Mutating a nanobody against a DUF4160 protein

The target is a DUF4160 domain-containing protein from Gammaproteobacteria, possibly just one domain of it: MPASIVSPPVFLSSAMVALVQWLHYTVPMPTISRLQNCTITMYAADHQPPHFHVRMRDGREALIVIDTLSVLSGSIKPRELAEALAWAGANIPTLTAKWQELNP

The starting nanobody, numbered sequentially rather than by an antibody scheme, is: QVQLVESGGGLVQPGGSLRLSCVASGFTDDSSATNWFRQAPGKEREFVAGVVALYDVPYYADSVKGRFTVSRDDAKNTVYLQMNSLKPEDTGVYYCKRYDSSLRRHLWGQGTQVTVSS

In silico complex, binder last:
Amino acid sequence: MPASIVSPPVFLSSAMVALVQWLHYTVPMPTISRLQNCTITMYAADHQPPHFHVRMRDGREALIVIDTLSVLSGSIKPRELAEALAWAGANIPTLTAKWQELNP
Amino acid sequence: QVQLVESGGGLVQPGGSLRLSCVASGFTDDSSATNWFRQAPGKEREFVAGVVALYDVPYYADSVKGRFTVSRDDAKNTVYLQMNSLKPEDTGVYYCKRYDSSLRRHLWGQGTQVTVSS
């Protein structure tokens, strides 16, 4: 397969990479807040009850019920959730509105 | 009747201490967080501190860390806010807030006034 595949495919490969990147973001997954130790995210078309995700830098995750701030599931020790819980306690109306926007 | 009742507010000098109580009655689910908010005249309510009862995990706004402590007495269905090293900017009406799963809404207490002044 000789050099004819090199020049034009390089430009088309860049456009194809961009297109594939955009297609992979078809499901909304906004970051609601970036905190010092974790990020707060929320998915569209997610299951009940209304919840948000806490993602640690090491990849651990917890799902927290918006209204109760109780852990629905996950592997993060409760004492490591204090930053996320403090933010969430101050921002329940924001989380509720975002849930309704993403999960009508 | 599901309700929250705050008490313990008062007039105190800067540097002083107060302990607020939030007594819950009628809640069917005791796993929900209890959150403290405060409202100064002419301002929006702002978050102060909270605790998730199921895990006994307290959390605080940056403005009160190290000065305020949240604690619980489950036998009395009470959450406390111990406020130390009080400053004039801590002045306001303090409310507790908790979700009730049977009513499917957040409930607020009536509030208790805290005044920090010389």

All structures and binding outcomes here come from computed predictions, and none has been measured.

Is the pair V52T and D56G likely to hurt the interaction with the target? Result: Yes, it is predicted to hurt badly, so the starting design remains the running best. In the binder's CDR2 loop, Val52 rests against target Leu69 and Leu85, while Asp56 has no consistent contact. Threonine keeps valine's shape but adds polarity, and glycine loosens the backbone. The mutant cannot be placed reliably on the target, and either change could be responsible.

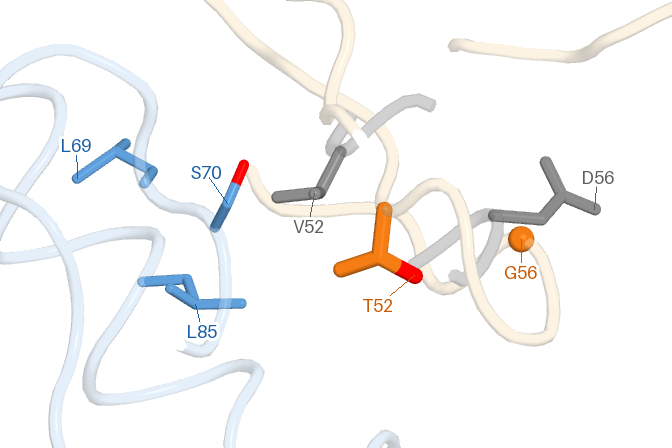
The V52T and D56G mutant near target Leu69, Ser70 and Leu85, with old side chains in gray, new ones in orange and target residues in blue. Here and below, any dashes link polar atoms that lie close in one sampled model; only those that persist from model to model count as bonds in the text.

How should Y55F with Y59F be classed: predicted to enhance affinity, reduce it or leave it alone? Result: Strongly affinity-reducing in the model. Both tyrosines belong to the binder's CDR2. Tyr55 lies against target Val71 and Pro78, and Tyr59 covers the target's helical Ala82, Leu85 and Ala86. Phenylalanine removes only the hydroxyl, yet the binding position becomes uncertain. Neither hydroxyl has an identified hydrogen bond to the target, so the contacts do not explain the loss.

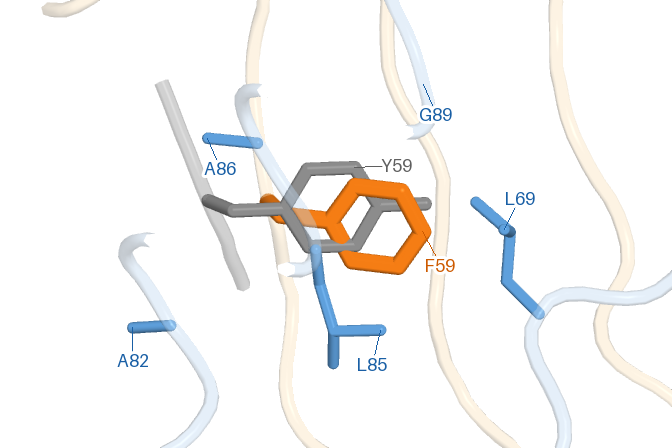
Y59F with target Leu69, Ala82, Leu85, Ala86 and Gly89.

Could V52F and H106N boost binding? Result: No, predicted binding falls sharply, and no dependable complex emerges. Phenylalanine puts a large ring where binder Val52 meets the two target leucines. In the binder's CDR3, His106 hydrogen-bonds to target Asp67 and leans on Ile92, and the shorter asparagine may not manage both. Crowding and lost reach are each plausible.

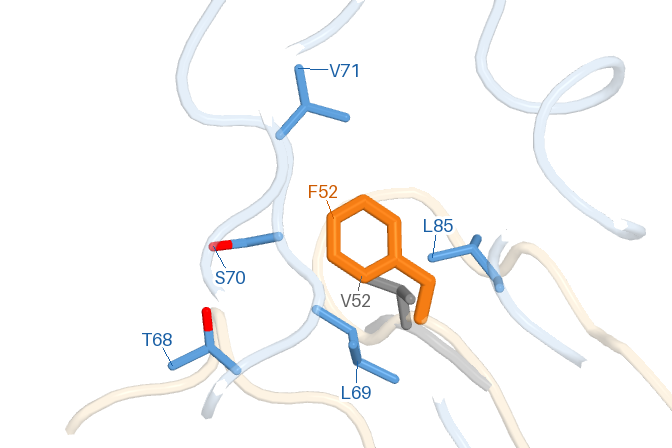
V52F overlaid on the earlier design's pose, with target Thr68, Leu69, Ser70, Val71 and Leu85.

Are N35L and Y55V likely to weaken the interaction? Result: Yes, the predicted loss is large. Asn35, in the binder's CDR1, only grazes target Leu69, Gly89 and Ile92, a nonpolar patch that leucine might seem to suit. At binder position 55, valine gives up the ring that reaches target Val71 and Pro78. With no trustworthy placement for the mutant, any benefit from the leucine stays hidden.

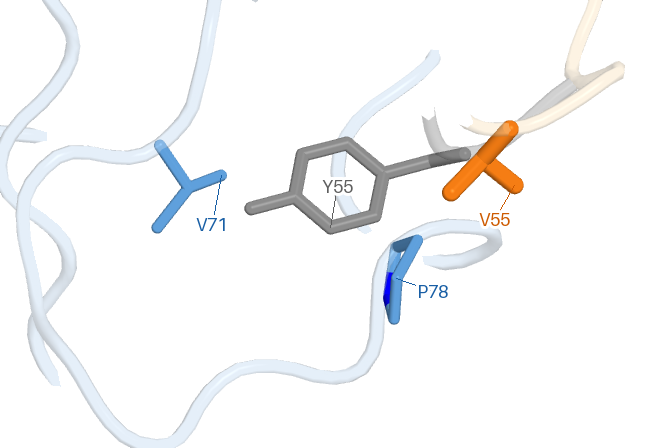
Y55V overlaid on the earlier design's pose, beside target Val71 and Pro78.

Where do N35Y and Y55S fall: enhancing, reducing or neutral? Result: Predicted to reduce affinity greatly, with the docking left unresolved. The binder gains a bulky ring at position 35, near target Leu69, Gly89 and Ile92, and loses one at position 55. Aromatic rings often sit well on proline, and a small polar serine would offer target Pro78 little cover.

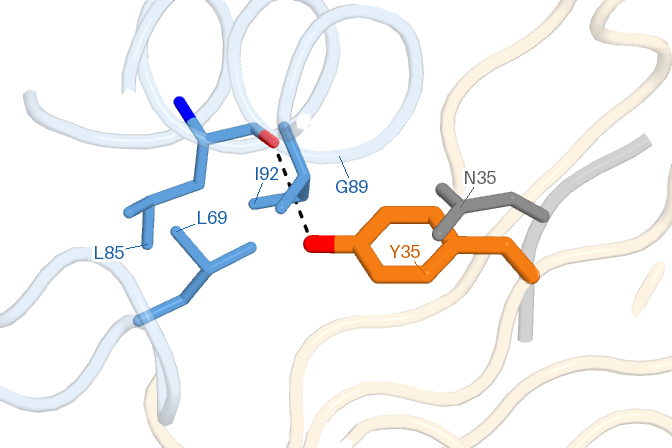
N35Y with target Leu69, Leu85, Gly89 and Ile92.

Might Y55F with Y59S strengthen binding? Result: No, it is expected to weaken binding considerably. The binder keeps a ring at position 55, but serine at 59 is probably too short to span target Ala82, Leu85 and Ala86. The model finds no convincing arrangement. Since the pair of phenylalanines also fared poorly, ring loss cannot be the whole story for these tyrosines.

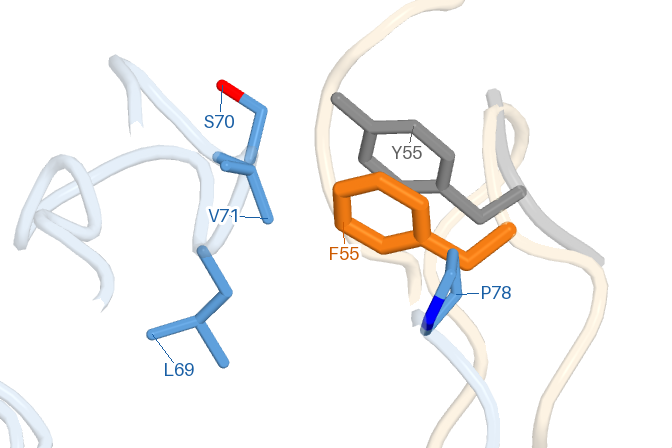
Y55F overlaid on the earlier design's pose, with target Leu69, Ser70, Val71 and Pro78.

Would N35D and Y99W be expected to harm the interaction? Result: Yes, severely, and the modelled binding mode becomes unreliable. Aspartate at binder position 35 brings a charge near the nonpolar target Leu69 and Ile92, where shedding water could be costly. Tyr99, in the binder's CDR3, lies along target loop residues Asp67 and Thr68, and the broader tryptophan may not fit the same way.

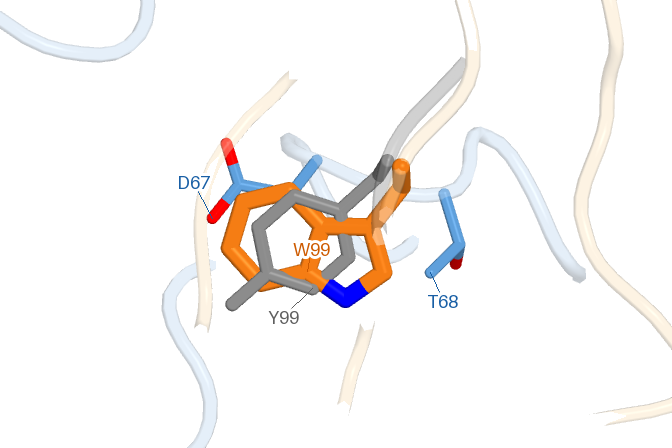
Y99W overlaid on the earlier design's pose, next to target Asp67 and Thr68.

Is the combination of V52I and S101D enhancing, reducing or neutral? Result: Heavily affinity-reducing, by prediction. Isoleucine adds just one carbon to binder Val52, beside target Leu69 and Leu85, and binder Ser101 in CDR3 has no lasting contact to lose. Even so, the mutant has no clear placement. Space at position 52 may be tight, though the aspartate cannot be ruled out.

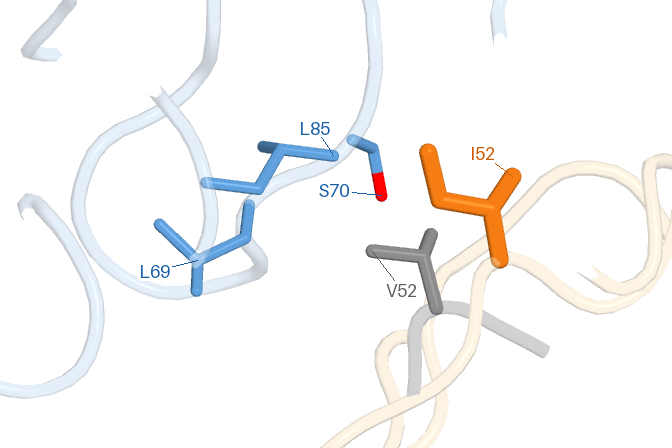
V52I with target Leu69, Ser70 and Leu85.

Could V52S and Y99R improve binding? Result: No, the prediction is far weaker binding. Serine strips away the methyl groups that binder Val52 presents to the target leucines. Arginine at binder position 99 could in principle pair with target Asp67, but it replaces a flat ring with a flexible chain. The complex is too uncertain to show any such salt bridge.

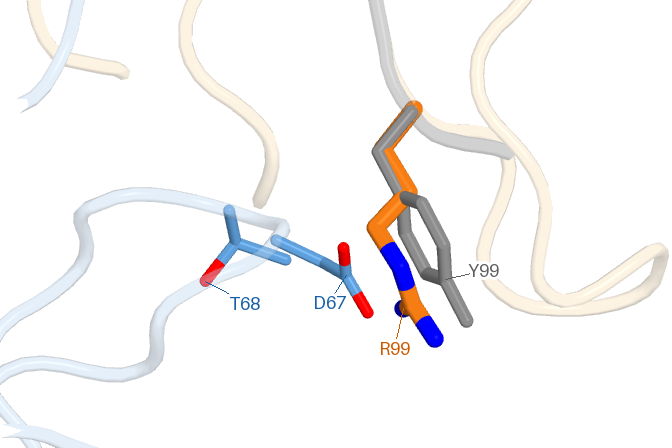
Y99R overlaid on the earlier design's pose, next to target Asp67 and Thr68.

Is V52S with H106N likely to damage the interaction? Result: Yes, the computed drop is steep, again without a credible docking. Both binder side chains shrink, one facing target Leu69 and Leu85, the other Asp67 and Ile92. Each mutation has now fared badly with two different partners, which casts suspicion on both without isolating either.

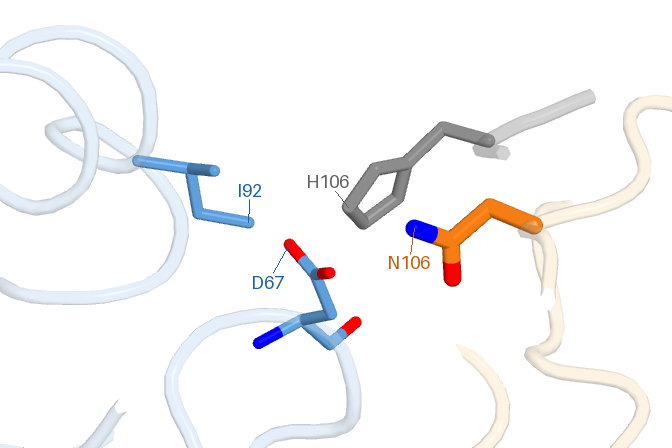
H106N with target Asp67 and Ile92.

Which category fits Y59A and Y99F? Result: A large predicted reduction in affinity. Alanine removes the binder ring that covers target Ala82, Leu85 and Ala86, while phenylalanine keeps the ring by target Asp67 and Thr68 and drops its hydroxyl. The first is the more drastic chemical change, but the model cannot position this mutant well enough to apportion blame.

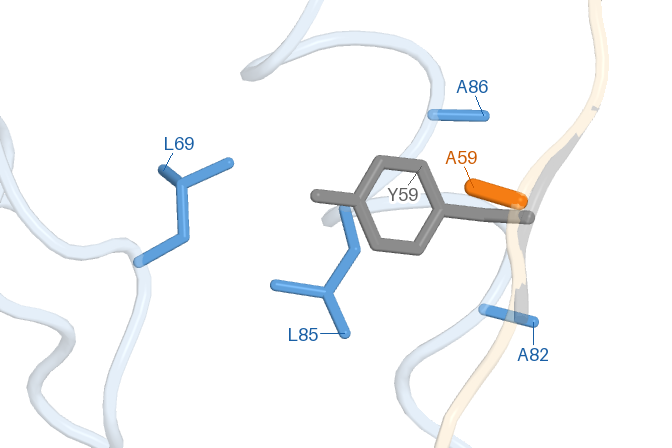
Y59A overlaid on the earlier design's pose, with target Leu69, Ala82, Leu85 and Ala86.

Can S31N and Y99M tighten binding? Result: No, modelled binding is much poorer and its geometry doubtful. Ser31, in the binder's CDR1, merely brushes target Thr68 and Ser70. Methionine at binder position 99 offers nonpolar surface to target Asp67 and Thr68, but lacks both ring and hydroxyl. Tyrosine may suit this polar loop by having both, although every replacement so far has come with a second mutation.

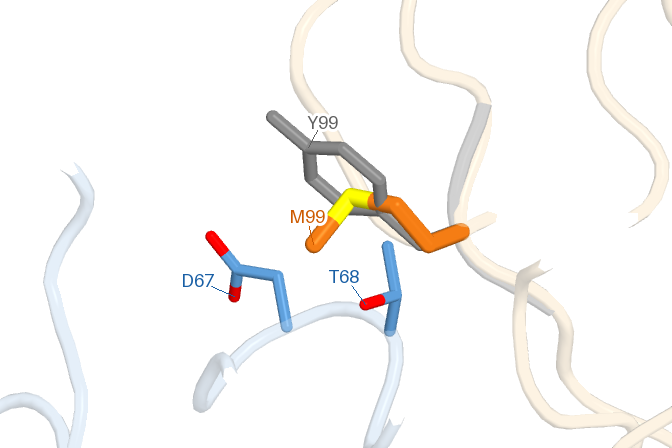
Y99M overlaid on the earlier design's pose, next to target Asp67 and Thr68.

Are V52T and S101E likely to hurt the interaction? Result: No, they are predicted to help, and this mutant becomes the running best. Binder Thr52 meets target Leu69 and Leu85 as valine did, and Glu101 has no stable contact. The binder shifts, bringing its Val57 onto target Ala86 and its Tyr59 onto Gly89, while its framework residue Phe47 leaves target Ala86, Gly89 and Ala90.

These contacts do not make the source of the gain obvious. Because V52T fared badly alongside D56G, its partner evidently matters: the glycine may be harmful, the glutamate helpful, or both. Thr52 and Glu101 are carried forward together in the binder.

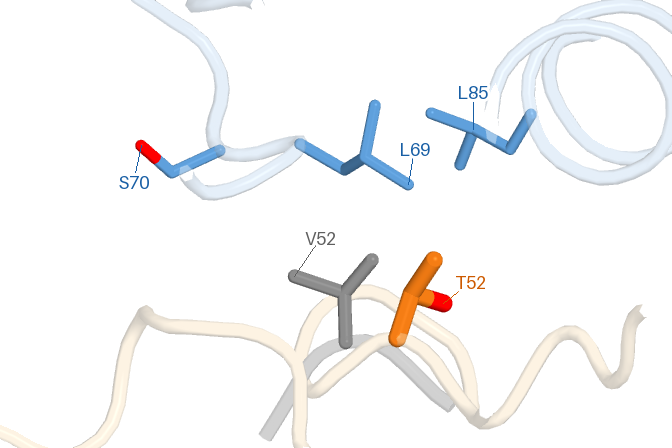
V52T with target Leu69, Ser70 and Leu85.

How do T52I and Y55V rate: enhancing, reducing or neutral? Result: Predicted affinity is far below that of the running best, and the placement is no longer dependable. Isoleucine enlarges the binder side chain facing target Leu69 and Leu85, and valine removes the binder ring resting on target Pro78. Both residues also appear in earlier weak mutants, consistent with position 52 needing to stay compact and 55 needing reach.

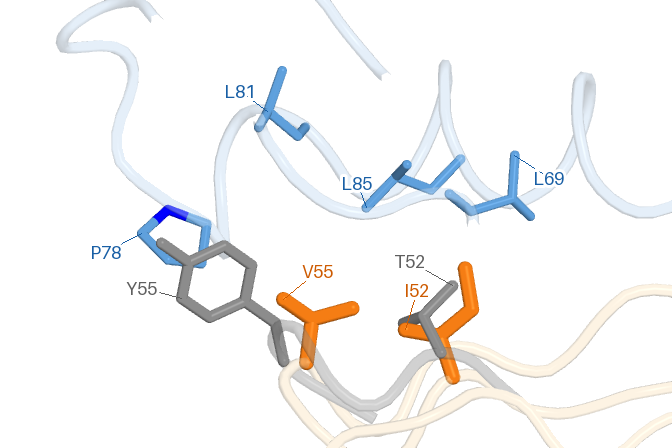
Y55V and T52I with target Leu69, Pro78, Leu81 and Leu85.

Could A53G and L54D boost binding? Result: Yes, predicted binding rises greatly, making this the new running best. In the binder's CDR2, Leu54 only skims target Val71, Leu81 and Leu85. Its replacement, Asp54, sits against target Ser70 and hydrogen-bonds to the backbone of Val71. A loose nonpolar contact thus gives way to a directed polar one, which suits a loop with an available backbone NH.

Binder position 53 has no regular contact before or after, but glycine may let the loop bend as needed, so the credit belongs to the pair. The binder also shifts again, and its Phe47 returns to target Ala86, Gly89 and Ala90. Its Thr52 and Tyr59 let go of target Leu69, and its Val57 leaves Ala86. Both mutations are kept.

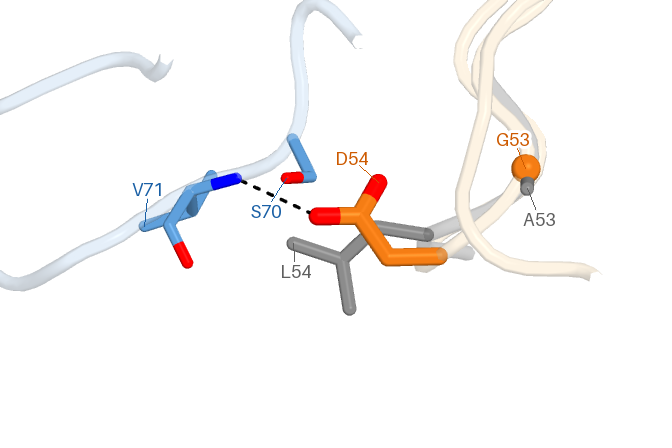
L54D and A53G with target Ser70 and Val71, the old binder overlaid on the new pose.

Is S32G with H106N likely to impair the interaction? Result: Yes, it is predicted to be far worse than the running best. Binder Ser32 in CDR1 sits against target Thr68, which glycine hardly reaches. Binder Asn106 only grazes target Asp67, losing histidine's hydrogen bond and its contact with Ile92. Binder Tyr59 picks up target Leu69, but that apparently cannot make up for the looser hold on Asp67 and Thr68.

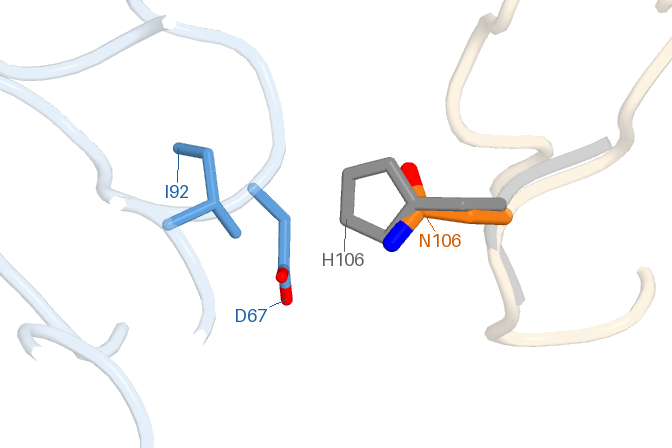
H106N with target Asp67 and Ile92.

What class do A33E and V57N belong in? Result: Sharply affinity-reducing in the prediction, with no well-defined complex. Ala33, in the binder's CDR1, forms a backbone-to-backbone hydrogen bond with target Thr68 and nestles against Leu69. Such a close approach probably leaves little room for a long, charged glutamate. Binder Val57 lies against target Pro78, Arg79, Ala82 and Leu85, a mostly nonpolar helix surface that asparagine may suit poorly.

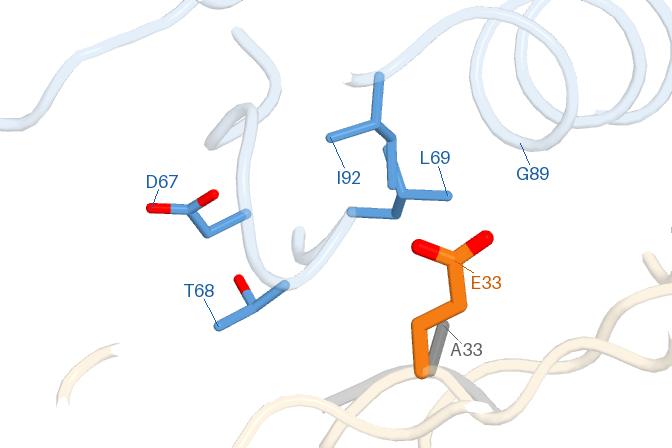
A33E overlaid on the earlier design's pose, with target Asp67, Thr68, Leu69, Gly89 and Ile92.

Might E101D and S102D enhance binding? Result: No, predicted binding stays about level, and the running best is unchanged. Binder Glu101 has only a glancing contact with target Thr68, binder Ser102 has no persistent one, and neither aspartate engages the target consistently. This stretch of CDR3 probably faces solvent, where extra charge is easily accommodated.

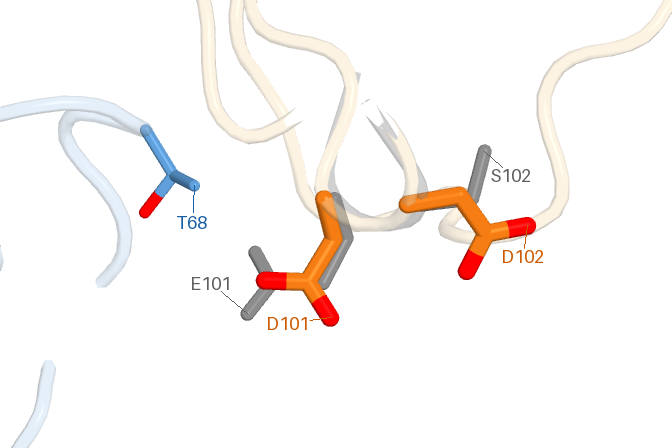
E101D and S102D with target Thr68.

Would N35F and Y55F be expected to hurt the interaction? Result: Yes, the predicted loss is large, and neither is kept. Binder Phe35 presses on target Leu69 and Gly89, which asparagine only grazed, and Phe55 retains tyrosine's contacts with target Val71 and Pro78. However, binder Ala33 loses target Leu69, and binder Thr52 and Val57 both lose Leu85. The ring at 35 may prop the surfaces apart, although the missing hydroxyl at 55 could also matter.

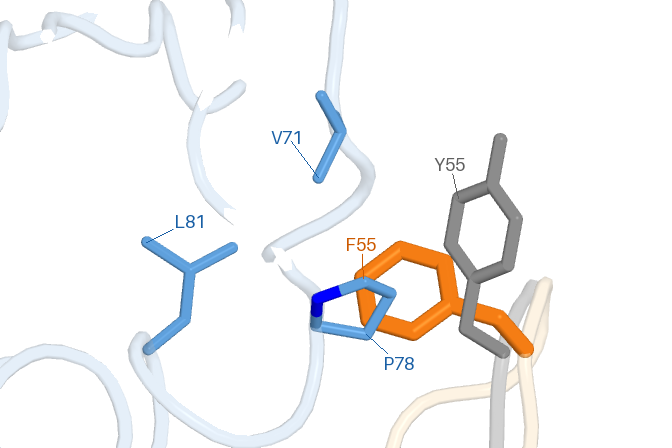
Y55F with target Val71, Pro78 and Leu81.

The best design overall carries V52T, A53G, L54D and S101E. It has a confidently modelled interface and is predicted to bind far better than the start.

Its sequence is: QVQLVESGGGLVQPGGSLRLSCVASGFTDDSSATNWFRQAPGKEREFVAGVTGDYDVPYYADSVKGRFTVSRDDAKNTVYLQMNSLKPEDTGVYYCKRYDESLRRHLWGQGTQVTVSS

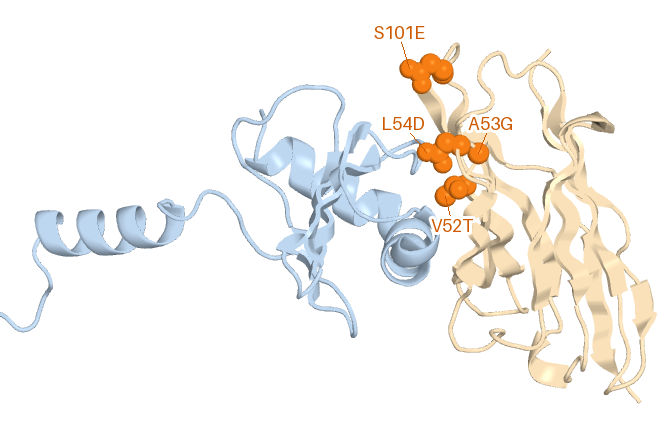
The whole final complex, with the target in pale blue, the binder in pale orange and the side chains that differ from the start as orange spheres.

The predictions favor a binder that meets the target's loop from Asp67 to Val71 with well-placed hydrogen bonds. Binder His106 bonds to target Asp67 while reaching Ile92, the backbone of a small Ala33 bonds to target Thr68, and Asp54, paired with Gly53, bonds to the backbone of target Val71. Binder Ser32 and Tyr99 add close contact along the same loop.

On the target's helical surface, the predictions favor rings and compact branched side chains. Binder Tyr55 covers target Pro78 and loop residue Val71, Val57 and Tyr59 share the patch around target Ala82 and Leu85, Thr52 fits against target Leu85, and Phe47 covers target Ala86, Gly89 and Ala90. Binder positions 101 and 102 appear to tolerate acidic residues.

The predictions argue against replacing binder Asn35 or His106, swapping the tyrosines at 55, 59 and 99 even for phenylalanine, moving position 52 away from the size of valine or threonine, or putting a large charged residue at 33. Because every mutant carries two changes, these cautions are inferences from pairs rather than verdicts on single residues.